The target is an MmcB-related DNA repair protein from Pseudomonadota, or possibly one domain of it.

Target sequence: MPSADSLLNPPPTRPDITRAVCRGAGRHLRQRGYAVVKEMTFANGRRGDIVALSPAGELLVVEVKSGIEDYRVDGKWPDYRDYCDGFLFAVAPEFPREVLPGDVGLIVADAYGGEMLREPPRHPLSPARRKALTIAFAKLAAGRLALLDDPDI

Starting minibinder: GKTLAEEGLEIILERSRKTRAYMTEEEVLKFFRFLVRNFRKALREYFARALREGEGSPEELLRRYIETLRRVEELSAELYERLRREYIEYARQ

The predicted pose of the binder on its target:
Amino acid sequence: MPSADSLLNPPPTRPDITRAVCRGAGRHLRQRGYAVVKEMTFANGRRGDIVALSPAGELLVVEVKSGIEDYRVDGKWPDYRDYCDGFLFAVAPEFPREVLPGDVGLIVADAYGGEMLREPPRHPLSPARRKALTIAFAKLAAGRLALLDDPDI
Amino acid sequence: GKTLAEEGLEIILERSRKTRAYMTEEEVLKFFRFLVRNFRKALREYFARALREGEGSPEELLRRYIETLRRVEELSAELYERLRREYIEYARQ
Repeated sequence: MPSADSLLNPPPTRPDITRAVCRGAGRHLRQRGYAVVKEMTFANGRRGDIVALSPAGELLVVEVKSGIEDYRVDGKWPDYRDYCDGFLFAVAPEFPREVLPGDVGLIVADAYGGEMLREPPRHPLSPARRKALTIAFAKLAAGRLALLDDPDI
Repeated sequence: GKTLAEEGLEIILERSRKTRAYMTEEEVLKFFRFLVRNFRKALREYFARALREGEGSPEELLRRYIETLRRVEELSAELYERLRREYIEYARQ
């Protein structure tokens, strides 16, 4: 019989923390009705960890932080605000959330799922940028699907 | 001794209590619910694996699983309200 602690805290391998948070955050966003892609590159060259598109055309960018050092060395995360309607961090349950800014959204996630603890403030995209980003999202998703259906191309 | 459900909910409650210092009431309660929900998923995966690997009779495993989930539901409802009341008192300090 496993201990409750082992069920709540399975031992992670080091790359598994980021992967688990991405998986759980992605699951949560899909449960909320968003389409989700990972590692989408924007015109400024930055790559968002998770990008979510709602049925109404709302775009969210989620950046995964695996630890305090990961957050502290990233001085450029505010640049993502120009490429989404709302910005969030996603972190594991053990992350010291008090170091994160309070004026962005927050998802907590592990391998089993996620929860949006704080809704992001909204900063609407211009109509032109929304169109461009929605097209880029669709092209990225379609390209990845094509590789799954026909990996030899 | 304590059951698996009781041990799990004690850990979950304590983790949620720690967040009161920097989270709003709504955020603390959402975090509590997140931990409970994921504990239920972890329990499901454990019992599903135990069944596949023949670690007991299917009937006994199912009975233990259902009983554990029922106890988790009962405790989580009680502890959610306790956590909410405790937050109100904590915030007045």

All structures here were modeled rather than measured, so every effect on binding should be read as a prediction.

## Candidate 1: Phe34Val

Phe34, on the binder's second helix, lay against target Pro93 and the strand residues Val108, Ala109, Gly114 and Glu115. The Phe34Val variant was predicted to bind far less strongly than the starting design, which remained the parent. The model found no reliable placement for it. Valine was probably too short to reach across this patch, and its β-branching is also unfavorable in a helix.

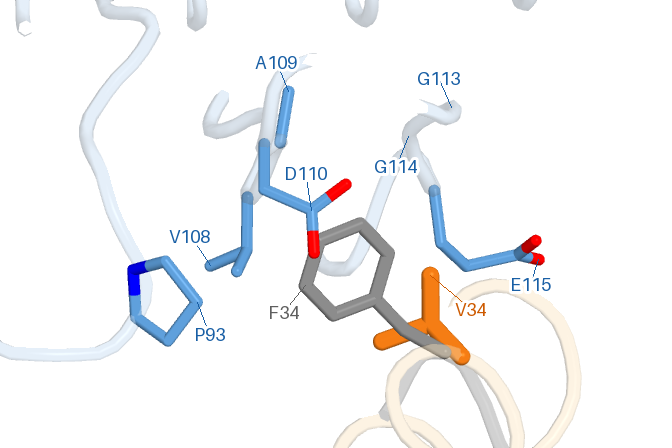
Phe34Val, with the old side chain in gray, the new one in orange and target residues, including Pro93, Val108 and Gly114, in blue. Each close-up shows one of several predicted models, with close polar atoms joined by dashes; the text counts only contacts that most of the models share.

## Candidate 2: Phe34Glu

The same ring over target Val108 and Gly114 was next exchanged for an acid. According to the model, Phe34Glu likely diminished binding severely, and it was dropped. Again no trustworthy complex emerged, plausibly because burying a carboxylate against nonpolar surface, close to target Glu115, is costly.

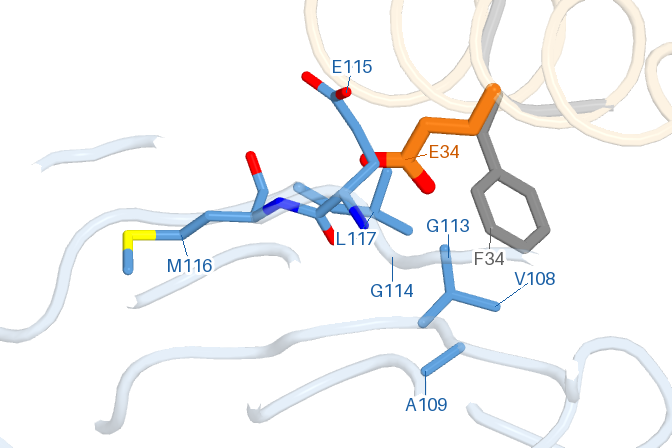
Phe34Glu laid onto the parent's pose, near target Val108, Gly114, Glu115 and Leu117.

## Candidate 3: Tyr22His and Met23Ser

In the loop between the binder's first two helices, Tyr22 rested on target Arg97 and Glu98, and Met23 on Arg97. Together, Tyr22His and Met23Ser made for a better predicted binder, which became the parent. His22 retained only Glu98, and Ser23 just grazed Arg97. Added contact therefore did not explain the gain, though smaller polar residues may suit a loop beside charged surface.

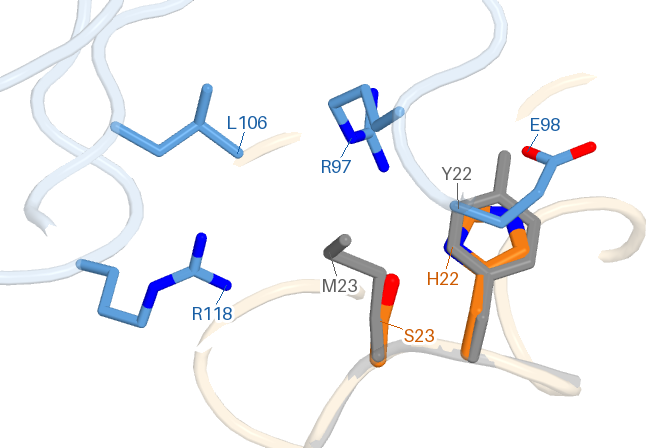
Tyr22His and Met23Ser with target Arg97, Glu98, Leu106 and Arg118.

## Candidate 4: Phe34Met

In this parent, binder Phe34 covered its original patch and also target Asp110. The Phe34Met variant probably bound more strongly, by the model's estimate, and was carried forward. Met34 touched only target Val108, Gly114 and Glu115. Binder Arg15 and Asn38 gained hydrogen bonds to the target backbone at Leu8 and Gly113, respectively, while binder Glu27 lost its salt bridge to target Arg118. A long, flexible, nonpolar side chain may have covered the strands while letting its neighbors settle closer.

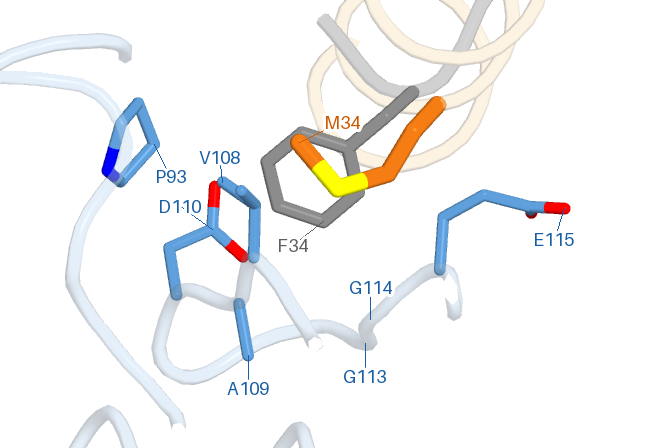
Phe34Met with target Pro93, Val108, Gly114 and Glu115.

## Candidate 5: Leu4Phe and Phe39Leu

Binder Leu4 contacted the target's first four residues and Leu7, while binder Phe39 met target Leu7 and Leu8. In the model, Leu4Phe with Phe39Leu had little effect on binding, so the parent stayed. Phe4 lost target Pro2, and Leu39 kept only Leu8. Among other shifts, binder Glu45 gained a salt bridge to target Arg27, and binder Lys41 lost its hydrogen bond to target Tyr112. Gains and losses may have roughly canceled.

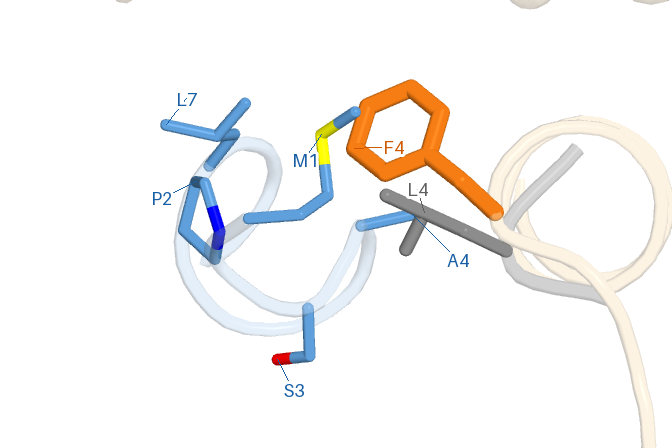
Leu4Phe with target Met1, Pro2, Ser3, Ala4 and Leu7.

## Candidate 6: Arg15Ile

Arg15, on the binder's first helix, hydrogen-bonded to target Asn9 and the Leu8 backbone and formed a salt bridge with target Glu94. Arg15Ile made for a worse binder in the prediction and was not kept. Ile15 found no stable partner, presumably because it lacked both the reach and the hydrogen-bond donors this polar site calls for.

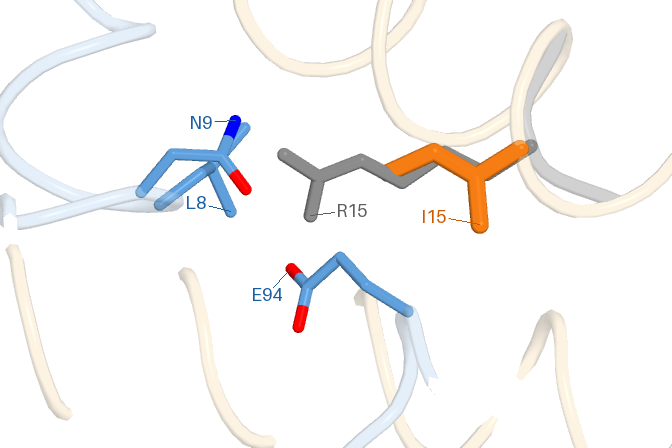
Arg15Ile with target Leu8, Asn9 and Glu94.

## Candidate 7: Positions 39, 41, 45 and 64

Phe39Tyr, Lys41Leu, Glu45Asp and Arg64Glu came together. In the parent, Phe39 touched target Leu7 and Leu8, and Arg64 brushed target Met1. Lys41 and Glu45 both leaned on target Tyr112, the lysine bonding to its backbone and the glutamate also pairing with target Arg23. This variant was predicted to bind more strongly and became the parent.

Tyr39 additionally reached target Ala4, Glu64 settled against Met1, and Leu41 and Asp45 both contacted Tyr112, with Asp45 hydrogen-bonding to it. Binder Leu4 and Leu43 lost their packing against target Leu7. Offering the tyrosine both a nonpolar neighbor and a hydrogen-bond partner may have helped, but no single mutation could be credited.

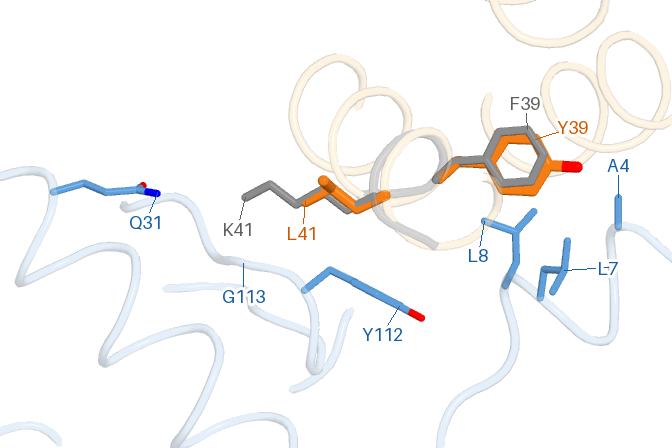
Phe39Tyr and Lys41Leu with target Ala4, Leu7, Leu8 and Tyr112.

## Candidate 8: Positions 11, 31, 37 and 43

The mutations were Ile11Val, Phe31Tyr, Arg37Ala and Leu43Gly. Ile11 had covered target Ala4, Asp5 and Leu8, and Phe31 sat among target Pro93, Arg97, Val108 and Leu117. Arg37 bonded to the backbone of target Gly114 and paired with Glu115, while Leu43 skimmed target Leu7. By the model's account, the set likely diminished binding, and it was discarded.

Val11 retained only Leu8, Ala37 lost both partners, and Gly43 stayed marginal. Tyr31 bonded to the Pro93 backbone but gave up Arg97 and Leu117. Any of these losses could have contributed, as could glycine's tendency to loosen a helix.

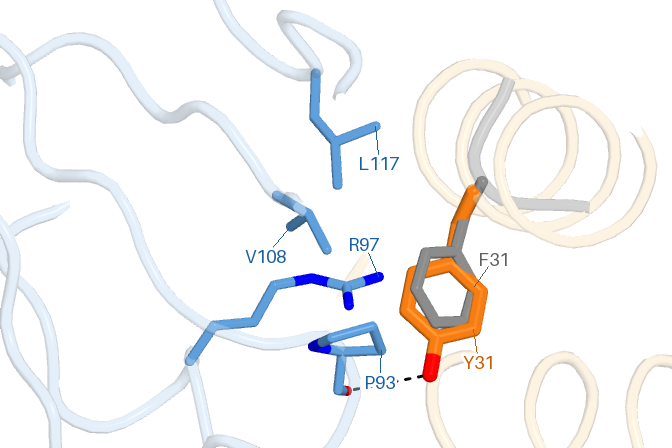
Phe31Tyr with target Pro93, Arg97, Val108 and Leu117.

## Candidate 9: Positions 7, 31, 45 and 46

This candidate combined Glu7Ile, Phe31Asp, Asp45Phe and Tyr46Leu. Binder Glu7 had bonded to the backbone of target Ala4, and Asp45 to target Tyr112. Phe31 occupied the patch around target Val108, and Tyr46 lay on target Met1 and Pro2. The combination made for a far worse predicted binder and was set aside. With no dependable pose, the cause was uncertain, but placing a charge on the nonpolar patch and removing two hydrogen-bonding side chains were both plausible.

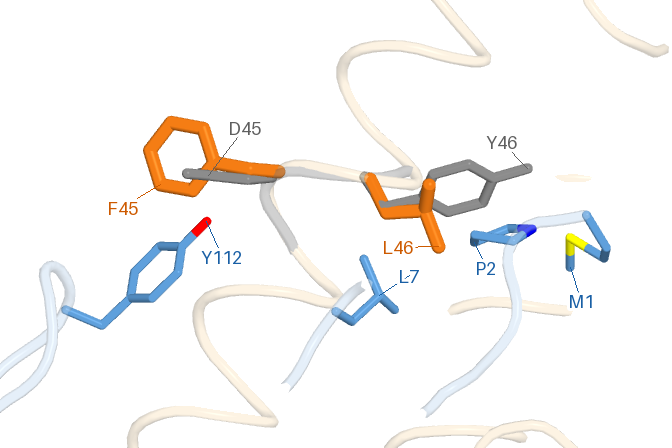
Asp45Phe and Tyr46Leu laid onto the parent's pose, with target Met1, Pro2, Leu7 and Tyr112.

## Candidate 10: Positions 35, 37, 41 and 42

Leu35Arg, Arg37Gln, Leu41Ser and Ala42Leu all fell on the binder's second helix. Leu35 had touched target Pro93, Arg37 held target Gly114 and Glu115, and Leu41 and Ala42 met target Tyr112. The variant was computed to bind far less strongly and was dropped. It could not be placed with confidence. A buried charge at 35, a lost salt bridge at 37 or disturbed packing around Tyr112 might each have been responsible.

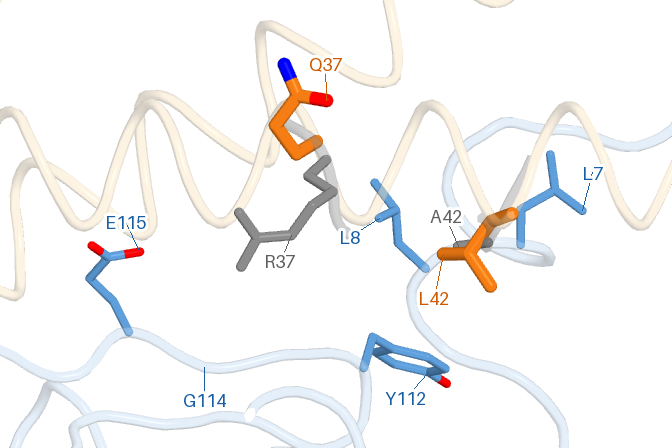
Ala42Leu and Arg37Gln with target Leu7, Leu8, Tyr112, Gly114 and Glu115.

## Candidate 11: Leu41Val

Binder Leu41 had one partner, target Tyr112. The model suggested that Leu41Val weakened binding, so leucine stayed. Val41 still touched the tyrosine, but binder Asp45 lost both its packing and its hydrogen bond there. A new bond from binder Ser23 to target Arg97 apparently did not compensate. Leucine may help hold Tyr112 where Asp45 can reach it.

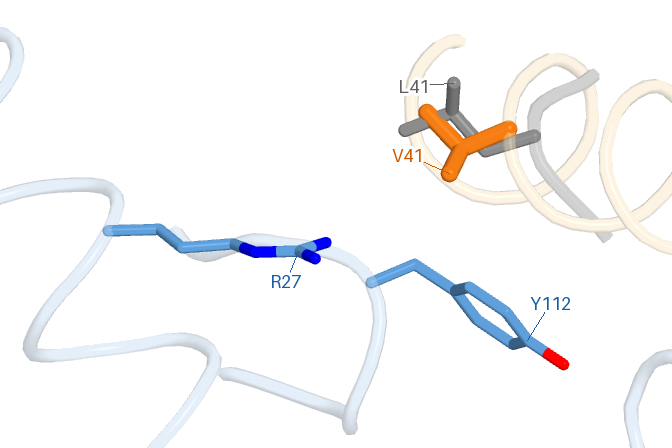
Leu41Val with target Arg27 and Tyr112.

## Candidate 12: Phe31Asn

Here binder Phe31, nestled among target Pro93, Arg97, Val108 and Leu117, was changed alone. Phe31Asn made for a poorer binder in the model and was not retained. Asn31 hydrogen-bonded to Arg97 but lost the ring's packing, and binder Glu7 and Tyr39 no longer rested on target Ala4. One polar bond seemed a poor exchange for broad hydrophobic cover.

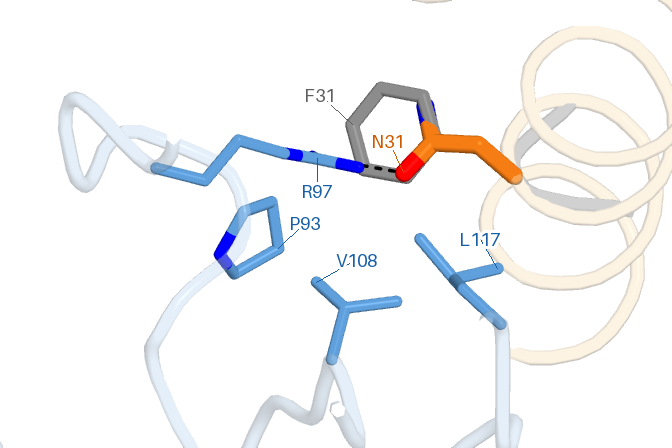
Phe31Asn with target Pro93, Arg97, Val108 and Leu117.

## Candidate 13: Positions 11, 15, 38 and 47

The mutations were Ile11Arg, Arg15Leu, Asn38Asp and Phe47Ala. Ile11 had lain on the target's N-terminal helix, Arg15 bonded to target Leu8 and Asn9, and Asn38 bonded to target Asp110 and the Gly113 backbone. Phe47 had no lasting contact. The variant was expected to bind far less strongly, and the parent stood. No convincing complex formed. Asp38 may have repelled Asp110, and Leu15 could not supply arginine's hydrogen bonds, but the effects were not separable.

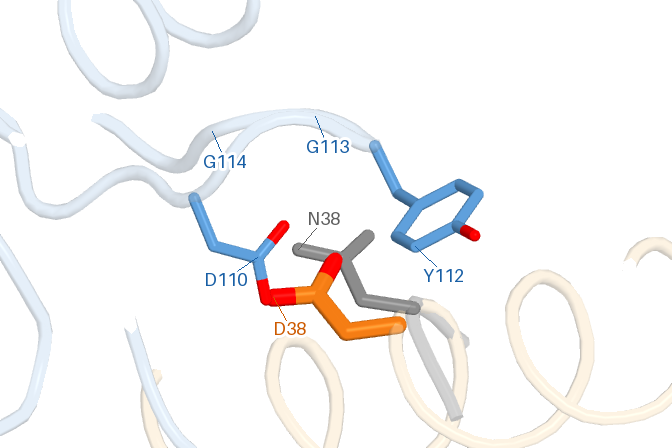
Asn38Asp laid onto the parent's pose, with target Asp110, Tyr112, Gly113 and Gly114.

## Candidate 14: Positions 15, 30, 41 and 43

Arg15Lys, Lys30His, Leu41Val and Leu43Gln were made together. Arg15 had engaged target Leu8 and Asn9, Lys30 lay on target Leu117, Leu41 met target Tyr112, and Leu43 brushed target Leu7. Judging from the model, the set likely diminished binding sharply, and it was rejected.

Lys15 preserved both hydrogen bonds, Val41 still met Tyr112, and Gln43 remained peripheral. His30 moved to target Glu115, while binder Glu27 lost Leu117 and binder Phe31 lost target Pro93. A shift of the second helix may have added to the cost already seen for Leu41Val.

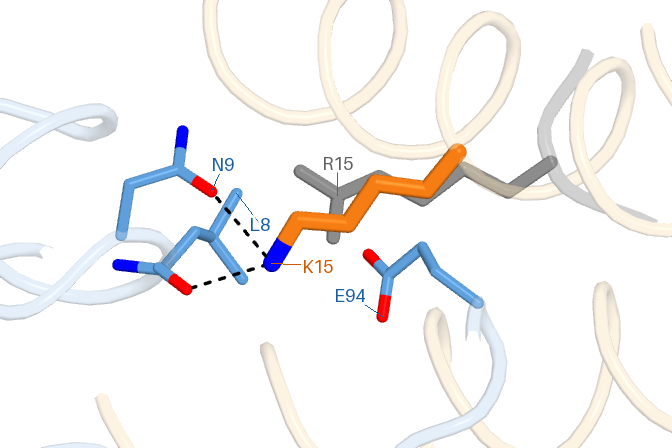
Arg15Lys with target Leu8, Asn9 and Glu94.

## Candidate 15: Positions 7, 19, 31 and 45

This candidate carried Glu7Asp, Thr19Arg, Phe31Leu and Asp45Glu. The original residues touched, respectively, target Ala4, Arg97, the patch around Val108, and Tyr112. These mutations made for a worse predicted binder and were not kept.

Asp7 scarcely reached Ala4, and Leu31 only skimmed target Pro93 and Val108. Arg19 bonded to the target backbone at Pro93 and Glu94 but sat near the like charge of Arg97. Glu45 traded its Tyr112 hydrogen bond for salt bridges to target Arg23 and Arg27. The new polar contacts apparently could not offset the looser packing and possible repulsion.

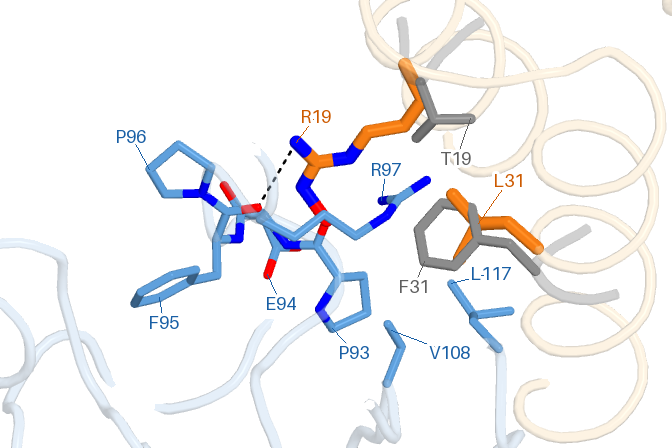
Thr19Arg and Phe31Leu with target Pro93, Glu94, Arg97 and Val108.

## Candidate 16: Met34Tyr

Binder Met34 lay across target Val108, Gly114 and Glu115. The Met34Tyr variant probably bound less strongly, according to the model, so methionine stayed. Tyr34 added target Pro93 and Ala109 and hydrogen-bonded to Asp110. However, binder Thr19, Leu35 and Asn38 lost their packing against target Arg97, Pro93 and Asp110, respectively. The rigid ring seemed to gain contacts at its neighbors' expense, consistent with the earlier preference for methionine over phenylalanine.

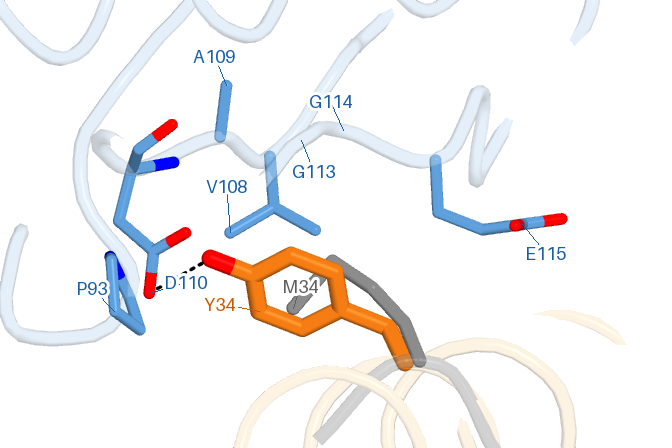
Met34Tyr with target Pro93, Val108, Asp110 and Glu115.

## Candidate 17: Tyr65Leu

Tyr65, on the binder's third helix, had no persistent contact with the target. The model indicated that Tyr65Leu left binding about the same, and the parent was retained. Leu65 made no lasting contact either, which probably explained the indifference.

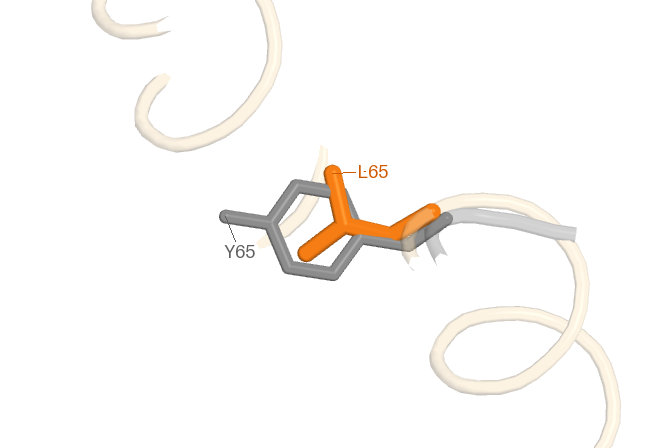
Tyr65Leu, with no target residue near enough to be drawn.

## Candidate 18: Ile11Phe

Binder Ile11 rested on target Ala4, Asp5 and Leu8. Ile11Phe made for an essentially unchanged binder in the prediction and was not adopted. Phe11 touched only Leu8, binder Glu7 lost its packing against Ala4, and binder Leu4 regained target Leu7. This region seemed able to rearrange around a larger hydrophobic residue without benefiting from it.

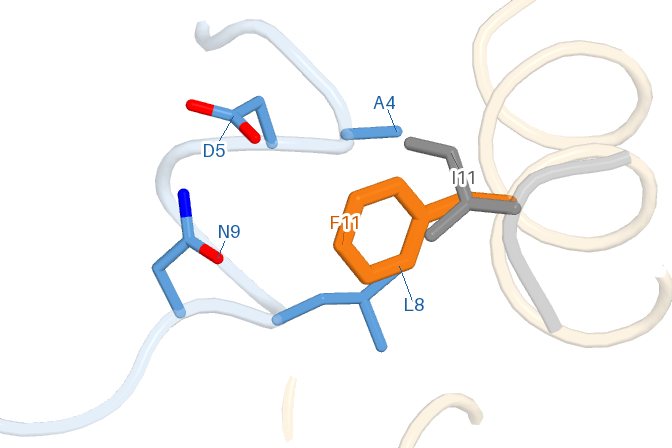
Ile11Phe with target Ala4, Asp5, Leu8 and Asn9.

## The final design

Candidate 7 was the best overall and was predicted to be a far better binder than the starting design. It carried Tyr22His, Met23Ser, Phe34Met, Phe39Tyr, Lys41Leu, Glu45Asp and Arg64Glu, and its interface was modeled with confidence.

Final sequence: GKTLAEEGLEIILERSRKTRAHSTEEEVLKFFRMLVRNYRLALRDYFARALREGEGSPEELLREYIETLRRVEELSAELYERLRREYIEYARQ

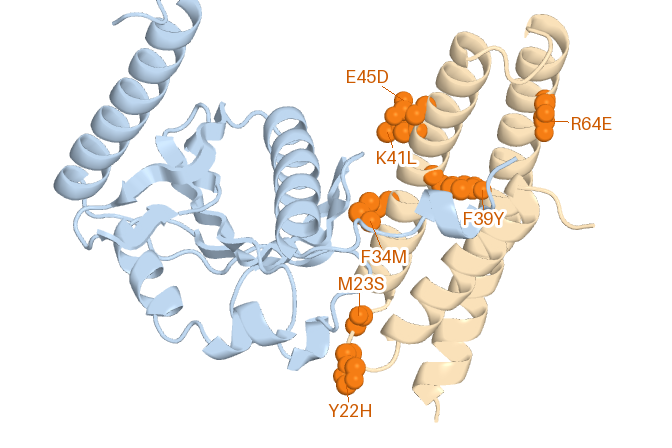
The final complex, with the target in pale blue, the binder in pale orange and the side chains that differ from the start as orange spheres.

## What the target wants

The predictions favored a hydrophobic center on the binder's second helix. That meant phenylalanine at 31, against target Pro93, Val108 and Leu117, and flexible methionine at 34, over the strands. Around target Tyr112 they favored leucine at 41, alongside a small Ala42 and a hydrogen-bonding Asp45. Binder Arg37 and Asn38 supplied polar links to target Glu115, Asp110 and the nearby backbone, although positions 37, 38, 42 and 45 were only changed in groups.

Along the target's N-terminal helix, the models favored a long hydrogen-bond donor at binder position 15, with nonpolar or aromatic residues at 4, 11 and 39, where some variation was tolerated. Smaller polar residues were favored as a pair at loop positions 22 and 23.

The predictions argued against a short or acidic side chain at 34 most strongly, and also against a rigid ring there, a small polar residue at 31, a nonpolar one at 15 and valine at 41. Extra hydrogen bonds were no guarantee of better predicted binding, particularly when they came at the cost of the central packing.